The target was UPF0235 protein OA2633_10629 from Alphaproteobacteria, possibly just one domain of it.

Target sequence: MKDGLRLFVRVQPRASRAGFDGARAGTDGRIRLAARVRAAPDKGAANTELCALTAKTLGVPKSTVSVIAGATQREKTLLVRSEESIQLLDAVTALLHDPGS

Starting nanobody, numbered sequentially along the chain: QVQLQESGGGLVQAGGSLRLSCAASGGTSRIELMGWFRQAPGKEREFVAASFRIGGITYYADSVRGRFTISRDNAKNTVYLEMNSLKPEDTAVYYCAATLREGGSRTRYYGTWFWGQGTQVTVSS

The two are predicted to dock like this:
């Protein structure tokens, strides 16, 4: 059995710079992690970049990050697997912290 | 300093339910994450569930998803773990955990972890 964390994100494709912008209200009023990717929103390119960006930001291997819901929508769910739960939780907490704070 | 106090542990038969509580005191406005870890005898402490203050975002270990529900009452600085459909393998000491939001100057979040003393959950077959 292994830990898996689900991250709820809202993705802006075609951005000039990739990155995360902290937590923001989504279209349904639910809070989501705001993400920007450079890729166009076509078939998997944005998803591939989002997984790579997420893995780099969290310090986990790219293979441990996958899109498990919303593959064709801006509001997506990522699954992140890690055997280092405390380290992963610290990294996720940092992502939720707005850089402007 | 933040202090965490767990309650609600005990002995229950397989298939049963328990509700754990963890109340935080001291400096609680800076708490970003509250959650639960557990440690069975001879095993490493493992993640169970977490609740973030912002947006009610929650995360669960796969082993408990669908059976356990974490919830949070920010006015009381308290997190709850509702454990249903308990199995003998859920037997462990359950620890409340919290992280404080502390400013990092450049590129990194610096969190300080606080741990409760633990509450025993025993699930008999």
């Amino acid at each position: 059995m292994k830990d898996g964390l689900r991250l709820f994100v809202r993705v802006q494709p075609r951005a000039s710079r990739a990155g995360f912008d902290g937590a923001r209200a989504g279209t349904d009023g639910r809070i989501r992690l705001a993400a920007r990717v450079r890729a166009a929103p076509d078939k998997g390119a944005a998803n591939t970049e989002l997984c790579a960006l997420t893995a780099k930001t969290l310090g986990v291997p790219k293979s441990t990050v996958s899109v498990i819901a919303g593959a064709t929508q801006r509001e997506k769910t990522l699954l992140v697997r890690s055997e280092e739960s405390i380290q992963l939780l610290d990294a996720v907490t940092a992502l939720l912290h707005d850089p402007g704070s | 300093q933040v202090q965490l106090q767990e309650s609600g542990g005990g002995l229950v038969q397989a298939g049963g339910s328990l509700r754990l509580s963890c109340a935080a005191s001291g400096g609680t406005s800076r708490i970003e994450l509250m959650g639960w870890f557990r440690q069975a005898p001879g095993k490493e402490r493992e993640f169970v569930a977490a609740s973030f203050r912002i947006g009610g975002i929650t995360y669960y270990a796969d082993s408990v998803r669908g059976r356990f529900t974490i919830s949070r009452d920010n006015a009381k600085n308290t997190v709850y773990l509702e454990m249903n459909s308990l199995k003998p393998e859920d037997t462990a000491v359950y620890y409340c955990a919290a992280t404080l939001r502390e400013g990092g100057s450049r590129t990194r979040y610096y969190g300080t972890w606080f741990w409760g003393q633990g509450t025993q959950v025993t699930v008999s077959s």

Every structure and binding effect here was predicted by computer, not measured.

Let's talk about p.Phe52Glu, in CDR2. It was predicted to hurt binding to the target. Phe52 had rested against Val92, Thr93 and Leu96 on the target's helix, and with glutamate there the candidate could not be placed reliably. A charge probably made a poor substitute for a ring on this largely nonpolar patch. The starting nanobody remained the parent sequence.

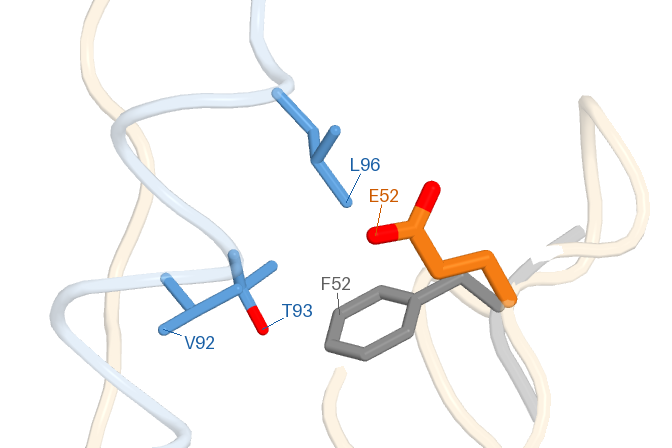
p.Phe52Glu overlaid on the parent's pose near target Val92, Thr93 and Leu96, with the old side chain gray, the new one orange and the target's residues blue. The close-ups each come from a single predicted structure, whose polar contacts are dashed; the text counts only contacts that most of the models share.

The effect of p.Phe52Tyr plus p.Tyr109Val on predicted binding was detrimental. Both original rings had lain on the target's helix, Phe52 from CDR2 and Tyr109 from CDR3, the latter against Thr93 and Ala94. No trustworthy complex emerged, so there were no new contacts to inspect and no way to split the blame. Neither mutation was kept.

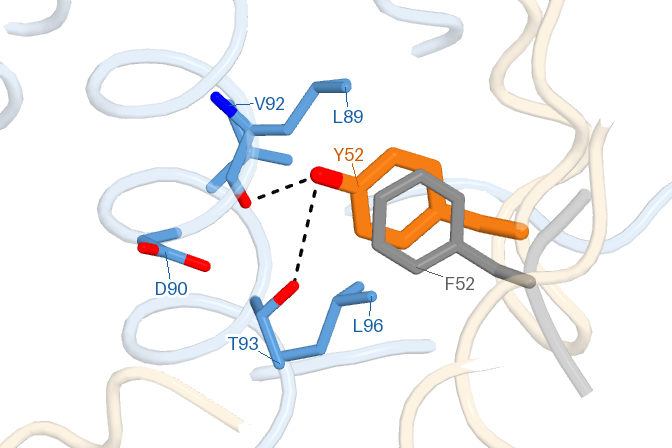
p.Phe52Tyr beside target Leu89, Val92, Thr93 and Leu96.

What p.Ile57Trp and p.Thr99Ile did together, basically, was boost predicted binding. In CDR2, Ile57 had only grazed target Ile31 and Leu96. Tryptophan reached Leu7, Phe8 and Leu33 on the strands as well as Leu96, and hydrogen-bonded to the Ile31 backbone. In CDR3, position 99 went from brushing target Asp90 and Thr93 to sitting against Asp90. The indole looked like the larger contributor, though this pair alone could not establish that. Both entered the parent sequence.

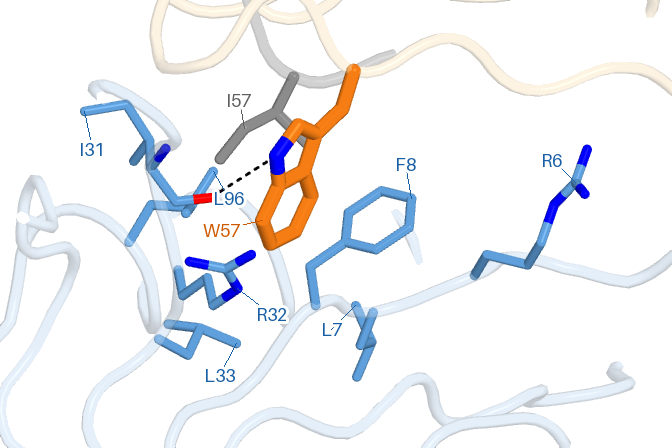
p.Ile57Trp among target Leu7, Phe8, Ile31, Leu33 and Leu96.

Annotation for p.Tyr110Pro: affinity-enhancing in the model. This CDR3 tyrosine had no consistent contact, and proline only skimmed target Asp90. Elsewhere in the loop, however, Arg101 gained a hydrogen bond to the target's Asp90 backbone, and the Gly103 backbone gained one to target His97. Proline restricts backbone motion, so it may have helped by shaping CDR3. It was carried forward.

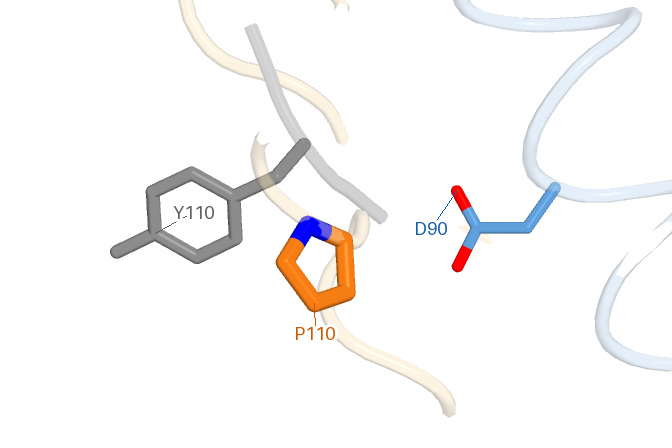
p.Tyr110Pro near target Asp90, with the earlier binder overlaid on the new pose.

Let's talk about p.Leu33Asn with p.Tyr59Trp. The pair hurt predicted binding. In CDR1, Leu33 had packed against target Leu89 and Thr93, whereas asparagine offered only a hydrogen bond to Thr93. In CDR2, tryptophan kept contact with target Leu5 and reached Leu89, but lost tyrosine's packing on Arg6 and its hydrogen bond to that residue's backbone. Either the lost nonpolar cover or the lost strand bond could have been responsible, and both mutations were dropped.

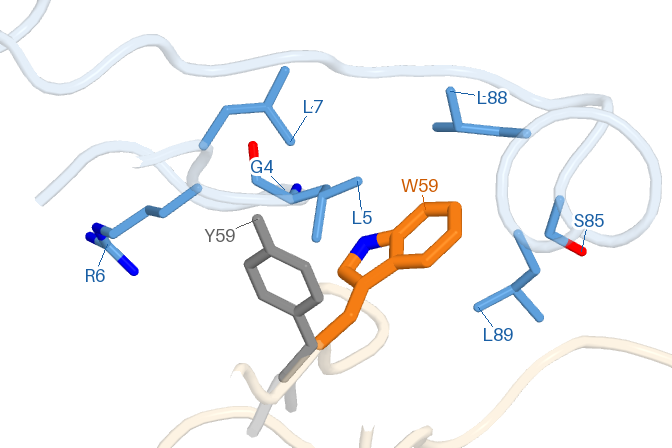
p.Tyr59Trp near target Leu5, Arg6 and Leu89.

The modelled effect of p.Glu32Ala plus p.Trp57Ile on binding was detrimental. Glu32, in CDR1, had touched target Thr93 and hydrogen-bonded to His97, both of which alanine hardly reached. Isoleucine at 57 held on to target Ile31 and Leu96 but gave up Leu7, Phe8, Leu33 and the backbone bond. With both side chains shortened, neither could be singled out, and the parent sequence stood.

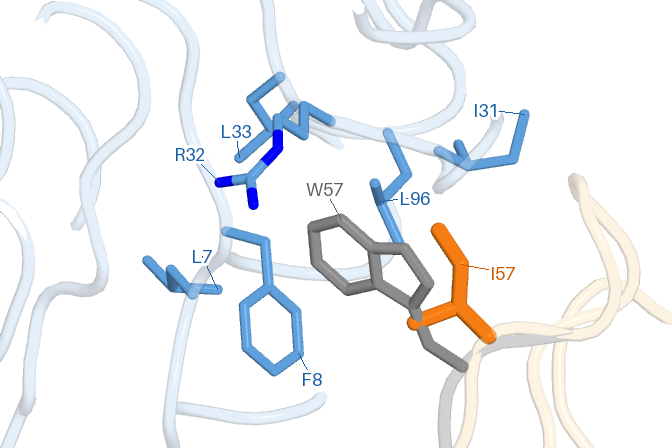
p.Trp57Ile facing target Leu7, Phe8, Ile31, Leu33 and Leu96.

What p.Gly55Thr and p.Tyr109Phe did, basically, was leave predicted binding about as it was. In CDR2, threonine settled against target Ile31 and Leu96, where glycine had only grazed Ile31. In CDR3, Tyr109 no longer had a stable partner, and phenylalanine found target Ala91. Meanwhile, binder Ile54 lost target Leu96 and binder Trp57 lost target Leu33, so gains and losses may have cancelled. Neither mutation was retained.

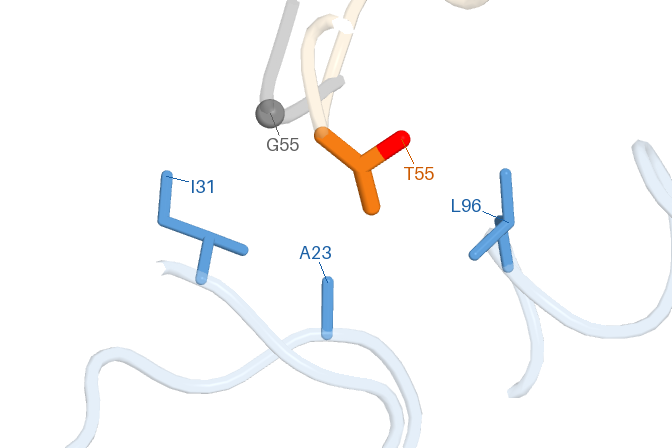
p.Gly55Thr beside target Ala23, Ile31 and Leu96.

Annotation for p.Trp57Ile on its own: predicted to be affinity-reducing. The contacts with target Leu7, Phe8 and Leu33 disappeared again, along with the bond to the Ile31 backbone. A new salt bridge between framework Asp62 and target Arg6 did not make up for them. This isolated the value of Trp57, which stayed: isoleucine was presumably too short to span the patch, and its side chain cannot donate a hydrogen bond.

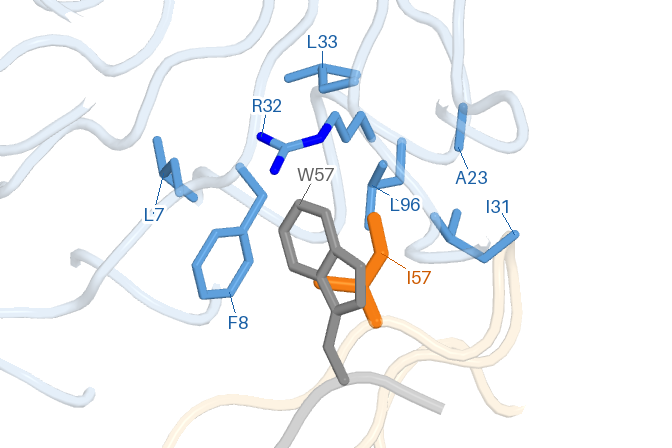
p.Trp57Ile with target Leu7, Phe8, Ala23, Ile31, Leu33 and Leu96.

Let's talk about p.Arg101Thr, in CDR3. It was expected to weaken binding. Arginine had formed a salt bridge with target Asp90, hydrogen-bonded to Thr93 and the Asp90 backbone, and lain along Thr93, Ala94 and His97. Threonine kept only the His97 contact. This stretch of helix seemed to suit a long side chain with a positive tip, so Arg101 remained.

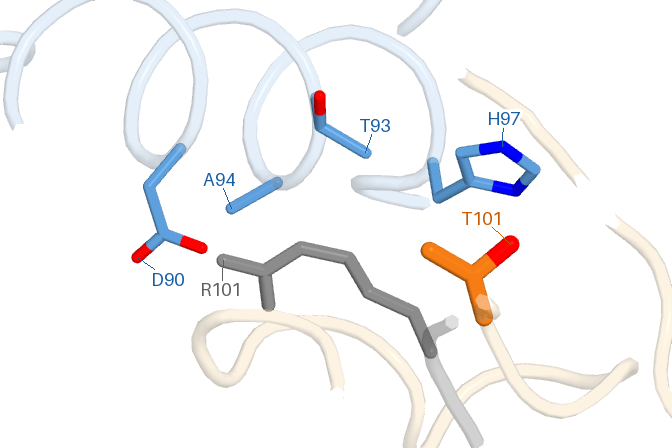
p.Arg101Thr along target Asp90, Thr93, Ala94 and His97.

The effect of p.Phe52Tyr alone on computed binding was detrimental. Tyrosine preserved the packing against target Leu89, Val92, Thr93 and Leu96, and even added a hydrogen bond to the Leu89 backbone. But binder Leu33 lost target Thr93, and Arg101 lost its hydrogen bonds to Thr93 and the Asp90 backbone. Accommodating the hydroxyl may have disturbed these neighbors, which fit the idea that this site preferred a nonpolar ring. Phe52 stayed.

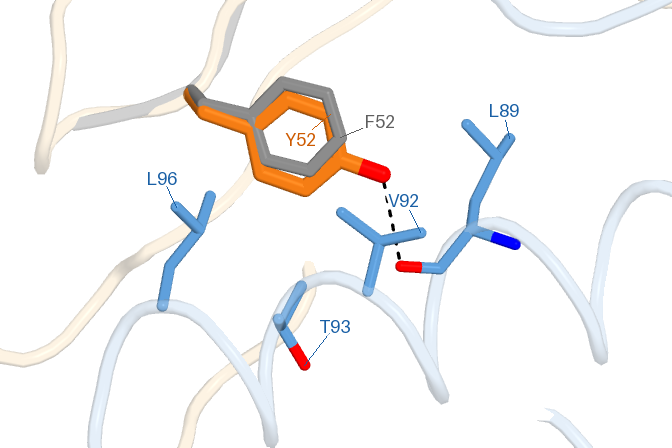
p.Phe52Tyr against target Leu89, Val92, Thr93 and Leu96.

What p.Tyr59Asp did, basically, was boost binding in the prediction. Aspartate kept the contact with target Leu5 and the hydrogen bond to the Arg6 backbone, while giving up the ring's packing on Arg6. The contacts alone did not explain the gain. A negative charge near that arginine may have been favorable, although no salt bridge appeared in this candidate. Asp59 joined the parent sequence.

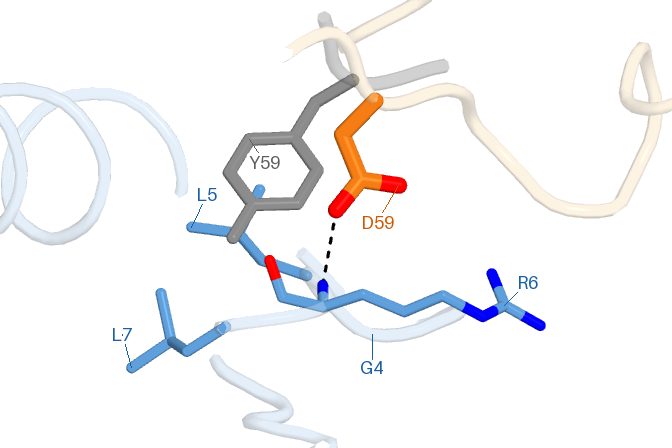
p.Tyr59Asp beside target Gly4, Leu5, Arg6 and Leu7.

Annotation for p.Arg106Asn: computed to be roughly affinity-neutral. This CDR3 arginine had only brushed Asp98, in the loop after the target's helix, and asparagine made no lasting contact. There was apparently little to lose here, and the mutation was not adopted.

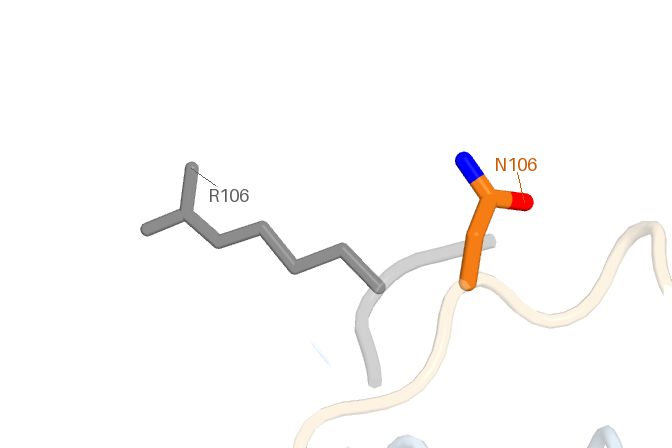
p.Arg106Asn, with no target residue close enough to be drawn.

Let's talk about p.Glu102Arg, also in CDR3. It did not appreciably change predicted binding. Both residues hydrogen-bonded to target His97 through their own backbone, which probably explains why even a charge reversal mattered so little. The parent sequence kept Glu102.

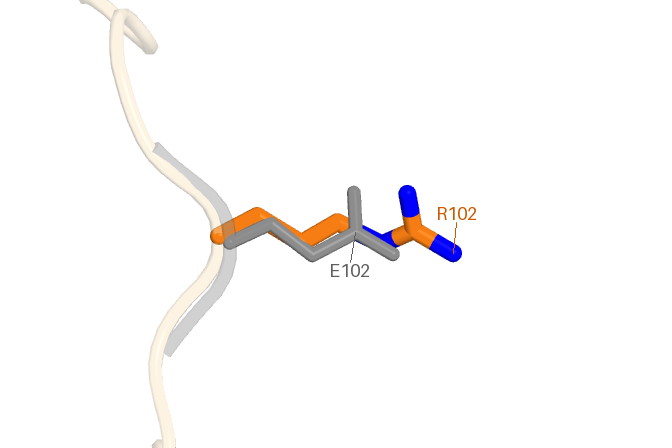
p.Glu102Arg, with no target residue near enough to show.

The predicted effect of p.Trp57Phe on binding was detrimental. Tryptophan had covered target Leu7, Phe8, Arg32, Leu33 and Leu96 while bonding to the Ile31 backbone, but phenylalanine retained only Leu96. Binder Trp113 also lost its hydrogen bond to target Asp90. Being aromatic was evidently not enough, and the site seemed to need the indole's reach, its NH, or both. Trp57 was retained.

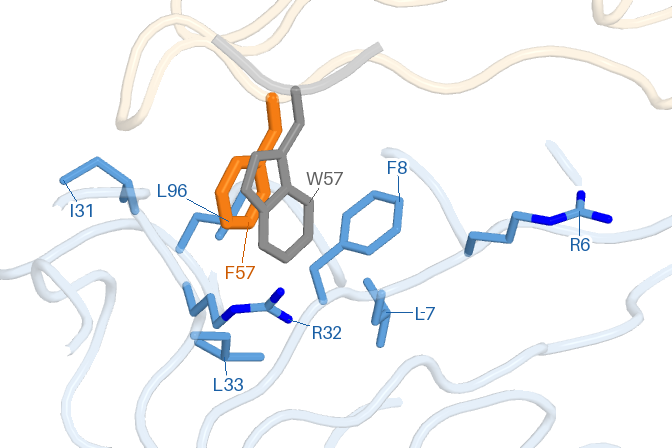
p.Trp57Phe near target Leu7, Phe8, Ile31, Arg32, Leu33 and Leu96.

What p.Trp57Ile and p.Gly103Arg did, basically, was reduce modelled binding. Isoleucine again shrank the footprint to target Ile31 and Leu96. In CDR3, arginine merely grazed target His97, just as glycine had, so it brought no visible compensation. The loss at 57 was the likelier cause, given its earlier result alone, and both mutations were discarded.

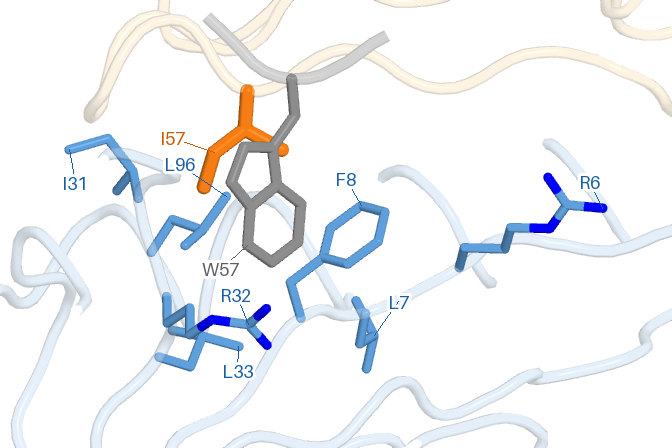
p.Trp57Ile opposite target Leu7, Phe8, Ile31, Arg32, Leu33 and Leu96.

Annotation for p.Trp57Ile alone, now in the parent sequence carrying Asp59: affinity-reducing, by prediction. Most of the strand packing and the bond to the target's Ile31 backbone went missing, and a new hydrogen bond from the framework Ser63 backbone to target Asp3 did not offset that. The preference for tryptophan held in this background too, so nothing was changed.

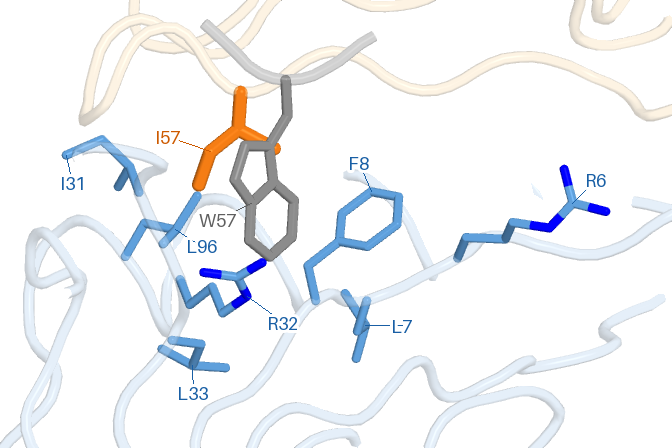
p.Trp57Ile near target Arg6, Leu7, Phe8, Ile31, Leu33 and Leu96.

Let's talk about p.Arg101His with p.Arg108Glu, both in CDR3. They were predicted to hurt binding badly. The candidate had no dependable pose, so its contacts were unknown. Arg101 had paired with target Asp90 and lain against Thr93 and Ala94, while Arg108 had no regular partner. Shorter, mostly uncharged histidine would struggle to replace that salt bridge, though the charge reversal at 108 could also have contributed. Both arginines stayed.

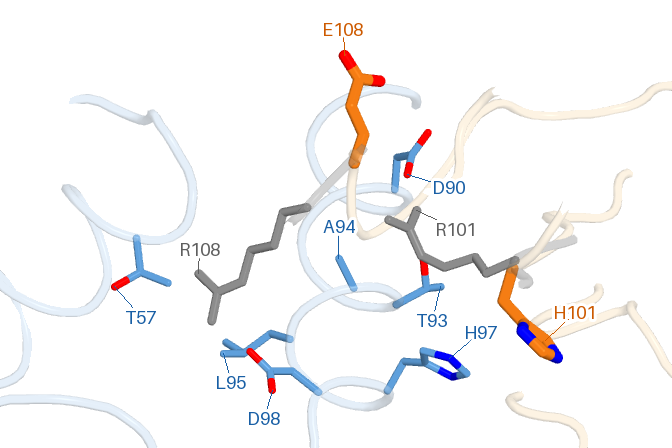
p.Arg101His and p.Arg108Glu overlaid on the parent's pose, near target Asp90, Thr93, Ala94 and His97.

The effect of p.Gly55Phe on predicted binding was favorable. Where glycine had scarcely reached target Ile31, the ring lay against Gly22, Ala23, Ile31, Arg32 and Leu33 on the strands and Leu96 on the helix. It probably filled a mostly nonpolar space that the smaller threonine, tried earlier alongside another mutation, had only begun to cover. Phe55 was kept.

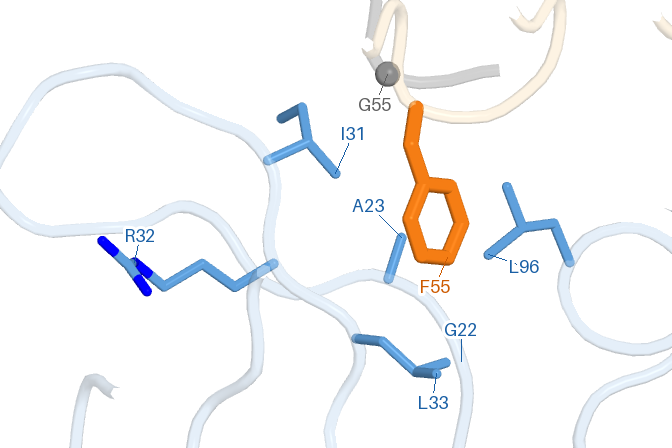
p.Gly55Phe against target Gly22, Ala23, Ile31, Arg32, Leu33 and Leu96.

That candidate was the best overall, combining p.Gly55Phe, p.Ile57Trp, p.Tyr59Asp, p.Thr99Ile and p.Tyr110Pro. Its predicted binding was far better than the starting nanobody's, and its interface was modelled with confidence.

Final sequence: QVQLQESGGGLVQAGGSLRLSCAASGGTSRIELMGWFRQAPGKEREFVAASFRIFGWTDYADSVRGRFTISRDNAKNTVYLEMNSLKPEDTAVYYCAAILREGGSRTRYPGTWFWGQGTQVTVSS

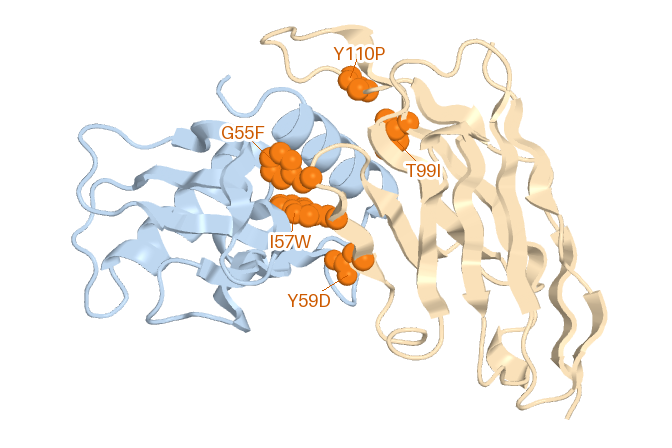
The whole final complex, with the target pale blue, the binder pale orange and the side chains that differ from the start as orange spheres.

Taken together, the predictions favored large, mostly nonpolar CDR2 side chains across the target's strands and helix. That meant Phe52 on target Val92, Thr93 and Leu96, Phe55 over Gly22, Ala23 and Ile31 to Leu33, and Trp57 reaching Leu7 and Phe8 while bonding to the Ile31 backbone. Binder Leu33, Phe37, Phe47, Ile99, Trp113 and Trp115 covered the helix around Ile86 and Leu89, although none was tested alone.

Around that core, the models favored complementary charges: a long, positive Arg101 for target Asp90, and a small, acidic Asp59 for target Arg6, with which it formed a salt bridge in the final complex. Proline was preferred over tyrosine at binder position 110, perhaps for loop shape, while the swaps at 102 and 106 made little difference. The things to avoid, as far as the predictions went, were a charge or hydroxyl at binder position 52, a smaller side chain at 57, and a shorter, uncharged one at 101.